A tyrosine at the very tip of the target chain marked one end of this binding site, which ran along a strand and across a neighboring helix. The target was a pyridoxamine 5'-phosphate oxidase family protein from Lactobacillus intestinalis, and the binder was a 64-residue minibinder. Every structure and effect here came from a computational model, plausible but untested by experiment.

The target sequence: MRKEIPVLTDDLIKEKFLDIIVASFQTMIFATIDDNNHGHSNAADIELRDGEKLVFSTIVNGAFYNRLKKHPYISITGLKGDKTMNSLAFTVNGKVKEVDSSYLNKIYETHPEMKDIDATDPDSSKDTLRPFAIEPIDGQVYY

The starting binder: MIRPVFEDGVVYLELDPDVTEEEIDEFLDRFADLYLEEAGFSEEESEAFRAFFRRPGRIRRRER

The two are predicted to dock like this:
């Protein structure tokens, strides 16, 4: 069978880079704005990827949740490396939207430790978490 | 500095004004290796990676 030369596209390169960041970074910095256009940042995880969508969850009606609902734009940043070697950093800017609860089921299937956390943290459960998806708009890599 | 950027559905390399052709080739090798090692690219896909960025409009040098 003759090997075919692959056709690379913008979407494929972007999609595979998203695979790299989800596989390589556990905790990232999420940046949002409040009603006064002041920035807020917090550490959180991307729990899964669905196509170009980066999926995470947060507690309903918390400050972060409310900022996402009202100002649905987010920037996420990751930094990986050590003092002796190369580093990899990225920024991805995107529009964020609350997504169907089936995504929360997928998060729990992918991260079974979430059930253990639920058992010990009264604020962490399927009843209090809401899933969100980031659709990337643009981004850049520092390598 | 060489920065991969994705923007408006396009992926390209943004270069500072003084970046040499040798530096571009070295960067493309490292960036292709990242995809080979971490994203499951085949050797054929990694070879095509360099050609992709050498197509028109994929390398954009910043002005001084």
């Amino acid at each position: 069978m003759r090997k075919e030369i692959p056709v690379l596209t913008d979407d494929l390169i972007k999609e595979k880079f998203l695979d790299i960041i989800v596989a390589s970074f556990q905790t990232m910095i999420f940046a949002t704005i409040d009603d006064n256009n002041h920035g807020h940042s917090n550490a959180a995880d991307i729990e899964l990827r669905d196509g170009e969508k980066l999926v995470f969850s947060t507690i309903v009606n918390g400050a972060f949740y409310n900022r996402l609902k009202k100002h649905p734009y987010i920037s996420i940043t990751g930094l990986k490396g050590d003092k002796t070697m190369n580093s990899l950093a990225f920024t991805v800017n995107g529009k964020v939207k609350e997504v169907d609860s089936s995504y929360l089921n997928k998060i729990y299937e992918t991260h079974p430790e979430m059930k253990d956390i639920d058992a010990t943290d009264p604020d962490s459960s399927k009843d209090t978490l809401r899933p969100f998806a980031i659709e990337p708009i643009d981004g850049q890599v520092y390598y | 500095m060489i920065r991969p950027v994705f923007e408006d559905g396009v992926v390209y390399l943004e270069l500072d004004p003084d970046v040499t052709e040798e530096e571009i080739d070295e960067f493309l090798d490292r960036f292709a290796d990242l995809y080979l090692e971490e994203a499951g690219f085949s050797e054929e896909e990694s070879e095509a990676f360099r050609a992709f960025f050498r197509r028109p409009g994929r390398i954009r040098r910043r002005e001084r």

The binder's first strand paired with target G139 and V141, while its two helices covered target L8, I13, I20 and that tyrosine, Y143. Each mutant altered the working design, the best binder so far.

## V5Y and Y35I

Binder V5 lay against target Q140, while Y35 touched target I13, K16, F17 and I20 and hydrogen-bonded to the I13 backbone. With V5Y and Y35I, the modelled interface deteriorated sharply. Y5 still reached Q140, but I35 kept only I13 and I20, and the binder shifted. Losing tyrosine's reach and hydroxyl may have contributed.

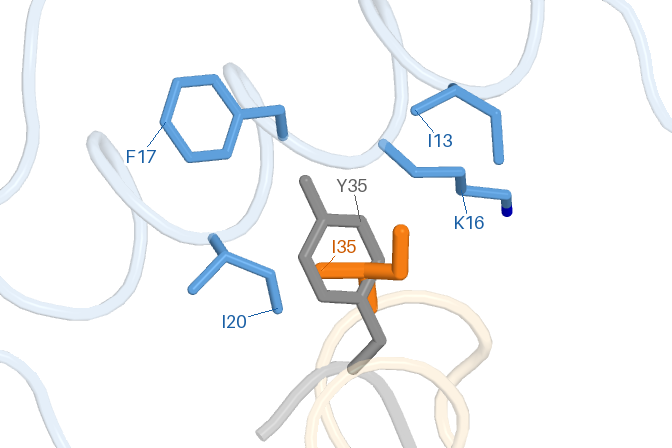
Y35I beside target I13, K16, F17 and I20, with the old side chain gray, the new one orange and target residues blue. In every panel, a dashed line is a polar contact in that particular model; the text goes by what most predictions agree on, which may be fewer bonds.

## R3L, R30I and Y35M

R3L and R30I replaced arginines resting on target Y142 and Y143, and Y35M replaced the tyrosine on the target helix. This was a far poorer predicted binder. The model could not place it reliably, leaving no contacts to interpret.

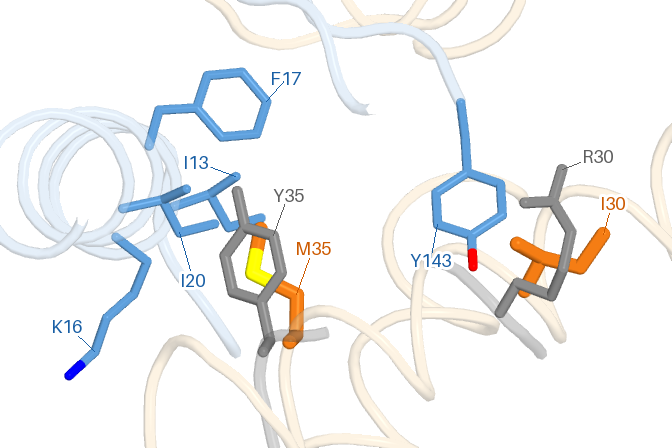
Y35M and R30I with target I13, K16, F17, I20 and Y143.

## M1N, R3N and F53I

Binder M1 and R3 both leaned on target Y142, and F53 on target I13. M1N, R3N and F53I together came out far behind in the prediction. The pose was uncertain, though shorter side chains may have covered those surfaces less well.

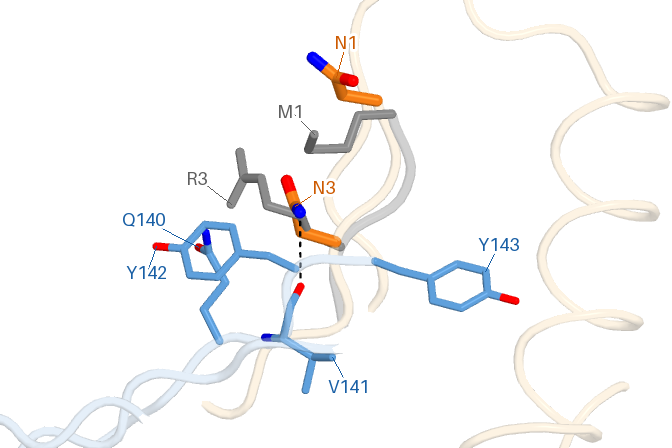
R3N and M1N near target Q140 to Y143.

## F27W, E44Q and E45S

F27W enlarged a ring touching target Y143. E44Q and E45S neutralized glutamates on target P6, the first also salt-bridged to target K3. The combination was expected to hurt badly. No dependable pose emerged, so the cause stayed open.

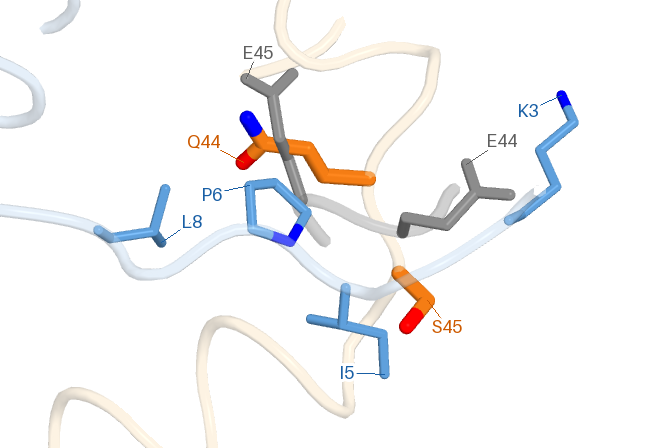
E44Q and E45S near target K3, I5, P6 and L8.

## E44D

On its own, E44D shortened the acid that met target K3 and P6. The modelled interface improved, and this became the working design. D44 kept the salt bridge but left P6, while binder E38 gained a hydrogen bond to target S24. A small change in seating may have helped.

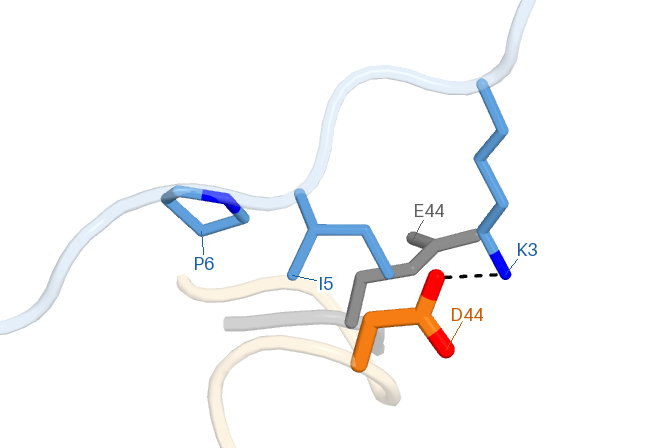
E44D with target K3, I5 and P6.

## R3K and P4L

Binder R3 now hydrogen-bonded to target Q140 and touched Y142, while P4 paired with the target V141 backbone. R3K with P4L gave a better predicted binder, and both were carried forward. The lysine kept those contacts and added packing on Q140, L4 preserved the pairing, and binder F31 gained target L88 and V141. Replacing proline may have eased the strand's geometry, but neither substitution was tested alone.

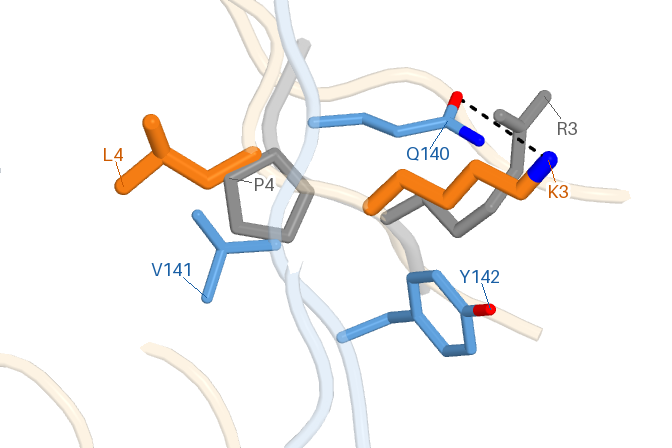
R3K and P4L along target Q140, V141 and Y142.

## L4A, L34F and A39Y

L4A trimmed the residue on target V141, L34F enlarged one on target I20 and L88, and A39Y enlarged one tucked against target K16 and I20. The mutant fell far behind in the prediction. A4 kept its backbone pairing, but F34 lost L88, Y39 found no lasting contact, and binder Y35 lost its hydrogen bond. The rings were perhaps too bulky here.

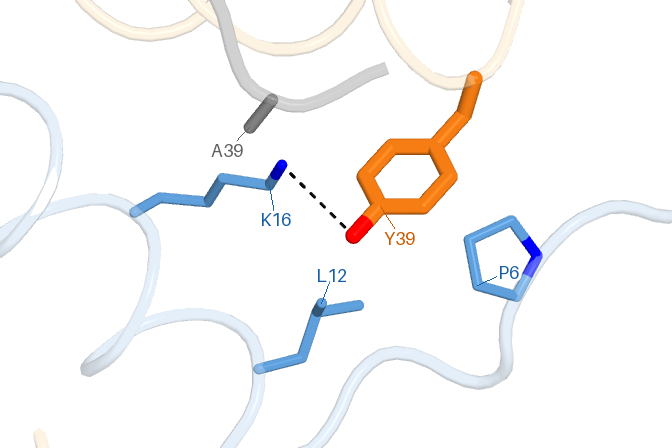
A39Y near target P6, L12 and K16, with the old binder overlaid on the new pose.

## A48I

Binder A48 sat against target L8. The single substitution A48I made the modelled interface deteriorate greatly. Isoleucine still touched L8, and binder F52 slipped off target D10. The contacts hardly explained so large a drop, though a branched side chain may have crowded a close fit.

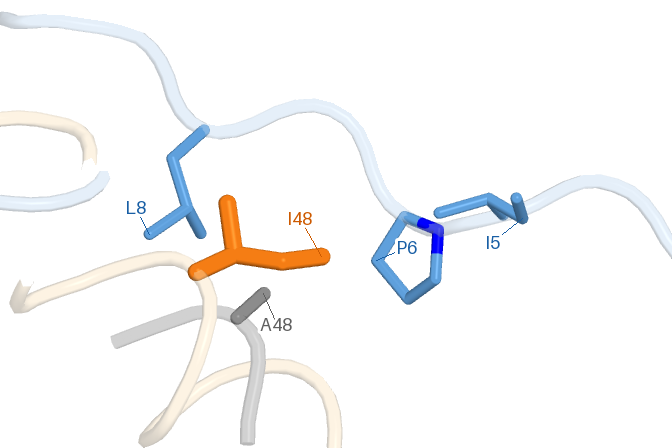
A48I beside target I5, P6 and L8.

## K3R and F31P

K3R restored the arginine beside target Q140 and Y142, and F31P replaced a ring touching target L88, V141 and Y143. The pair was expected to hurt severely. R3 kept only Y142, P31 had no stable contact, and binder L34 and Y35 lost contacts on the target helix. Proline, which lacks a backbone NH, probably distorted the binder's first helix.

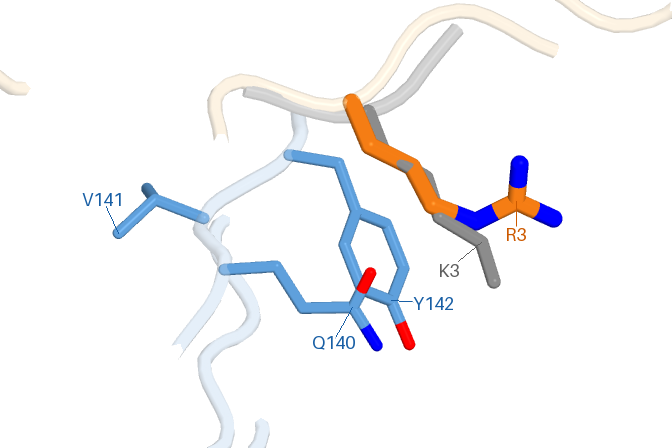
K3R against target Q140, V141 and Y142.

## R55Q

R55Q changed a loop residue that only grazed target L8. The prediction hardly moved, and the working design stayed. Q55 made no persistent contact, suggesting that this position contributed little.

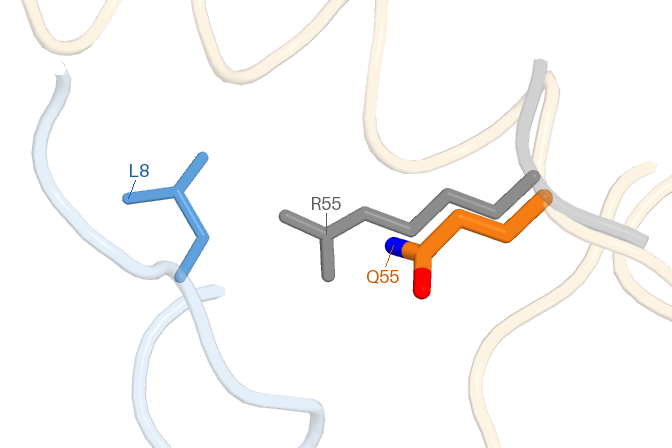
R55Q near target L8.

## I2L, V5I and R30Q

I2L and V5I altered residues that merely brushed target G139 to Y142, and R30Q replaced the arginine on target Y143. The result was a poorer predicted binder. Q30 still touched Y143 and the other two stayed marginal, so the contacts offered no clear explanation.

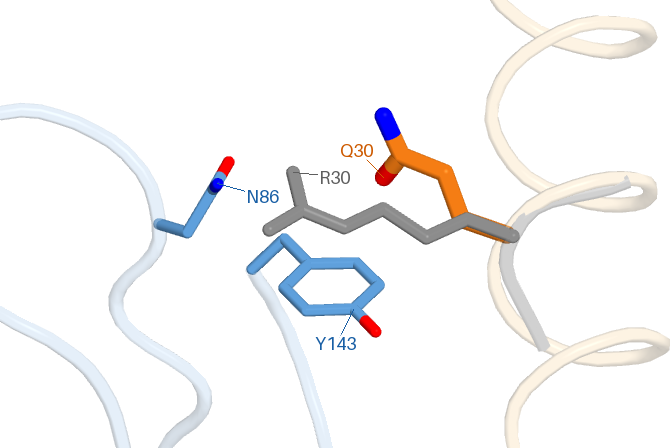
R30Q with target N86 and Y143.

## E38D

Binder E38 lay over target I20 and hydrogen-bonded to S24. E38D came out far behind in the prediction. Aspartate held neither contact, and binder K3 lost its bond to target Q140. With the charge unchanged, the likely problem was reach, since aspartate is one methylene shorter.

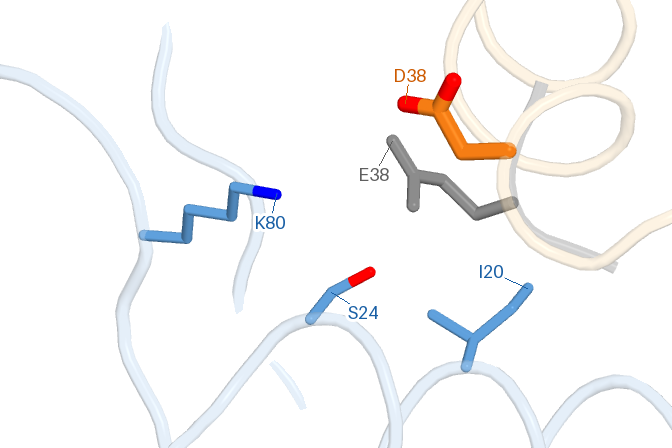
E38D near target I20, S24 and K80.

## V11F, F27M and F53I

V11F enlarged a residue on target D10 and I13, F27M replaced a ring skimming target V141 to Y143, and F53I shortened one on target I13. The modelled interface deteriorated heavily. F11 added target K14, but M27 and I53 made no sustained contact, and binder L34 left target I20. Uncovering I13 or crowding position 11 could each have mattered.

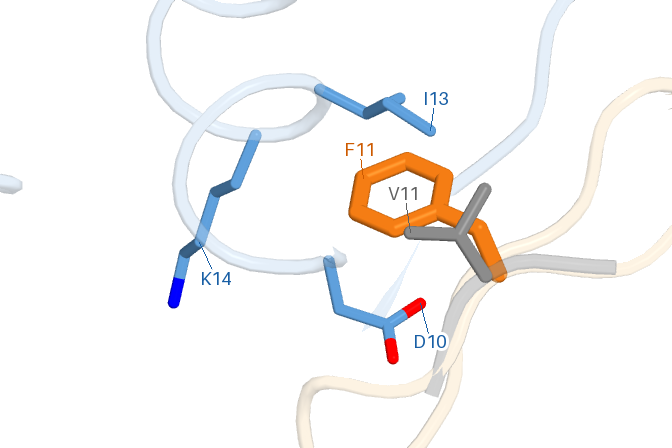
V11F with target D10, I13 and K14.

## R30E, F53T and R58M

Binder R30 touched target Y143, F53 touched target I13, and R58 formed a salt bridge with target D10. R30E, F53T and R58M made a much poorer predicted binder. E30 stayed on Y143, but T53 and M58 disengaged. Binder R55 took over the D10 bridge and other phenylalanines reached I13, apparently without making up the loss.

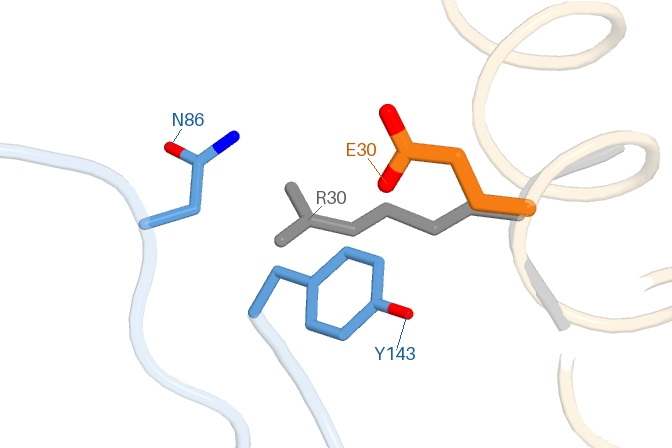
R30E beside target N86 and Y143.

## F31M, L36R and D44E

F31M replaced the ring on target L88, V141 and Y143, and L36R changed a residue with no regular target contact. D44E lengthened an acid that by now only brushed target R2 and K3. This mutant came out ahead in the prediction and became the working design. M31 kept V141 and Y143, R36 stayed off the target, and E44 regained P6 and the K3 salt bridge. Since E44D had helped earlier, the preferred length may have depended on the other substitutions.

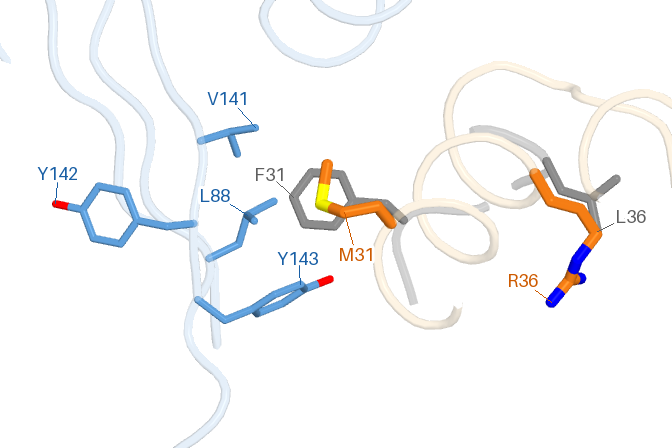
F31M and L36R with target L88, V141, Y142 and Y143.

## F27V, Y35K and A39Q

F27V shrank the ring on target Y143, Y35K replaced the tyrosine spanning target I13 to I20, and A39Q enlarged the alanine on target K16 and I20. Together they were expected to hurt greatly. V27 still met Y143, but Q39 lost its contacts. K35 bridged to target D19 while sitting close to the like-charged K16, probably a poor exchange for tyrosine's packing.

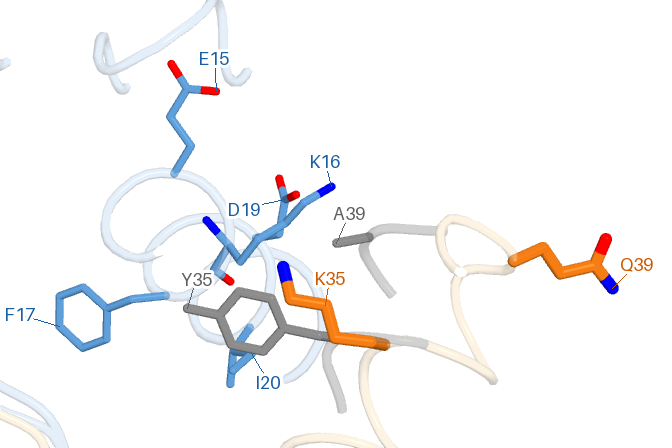
Y35K and A39Q near target E15, K16, F17, D19 and I20, with the old binder overlaid on the new pose.

## I2V and F27M

I2V trimmed a residue grazing target V141 and Y142, and F27M replaced the ring on target Y143. The modelled interface was essentially unchanged, and neither was kept. V2 remained peripheral and M27 still touched Y143, suggesting that a ring was not essential there.

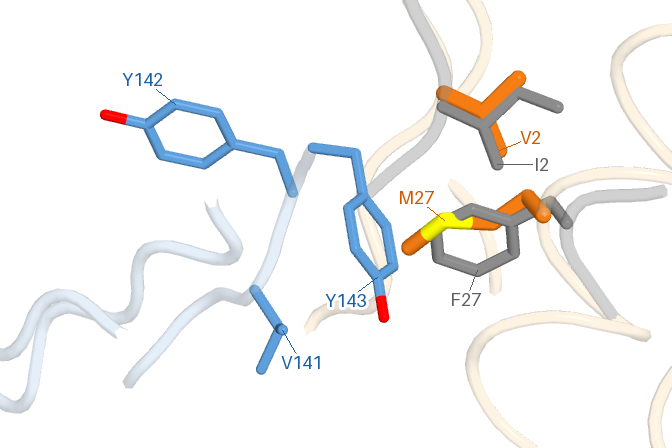
F27M and I2V beside target V141, Y142 and Y143.

## What the target wanted

The best design carried R3K, P4L, F31M and L36R, with position 44 back at glutamate. It was a far better predicted binder than the start, with a confidently modelled interface.

Its sequence: MIKLVFEDGVVYLELDPDVTEEEIDEFLDRMADLYREEAGFSEEESEAFRAFFRRPGRIRRRER

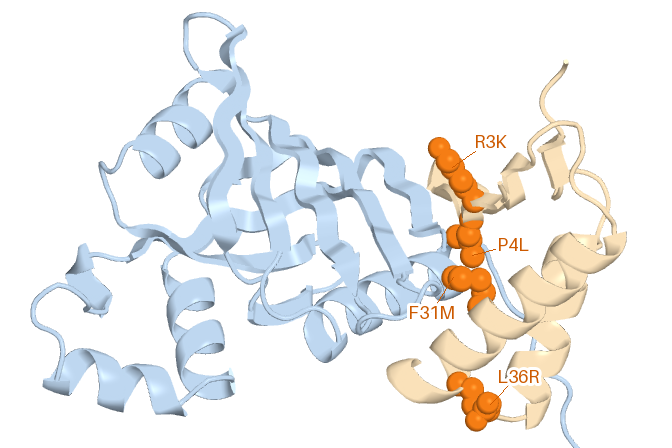
The final complex, with the target pale blue, the binder pale orange and side chains that differ from the start as orange spheres.

The predictions favored a binder strand pairing with target V141 and G139 through L4 and F6, with binder K3 reaching target Q140. Around target Y143, they favored nonpolar packing from binder positions 27 and 31, where methionine was tolerated, alongside R30.

On the target helix, they favored binder Y35, with its ring and hydrogen bond, L34 against I20, and a glutamate at 38 long enough to reach S24. Binder F52 and F53 covered target I13, and small alanines at binder positions 39 and 48 allowed a close approach. Opposite charges completed the site, with an acid at binder 44 facing target K3 and binder R58 facing target D10.

The clearest things to avoid were shortening binder E38 and placing isoleucine at 48, each costly alone in the model. Replacing binder Y35 or F53, enlarging A39 and putting proline at 31 also went with large predicted losses, though always alongside other substitutions.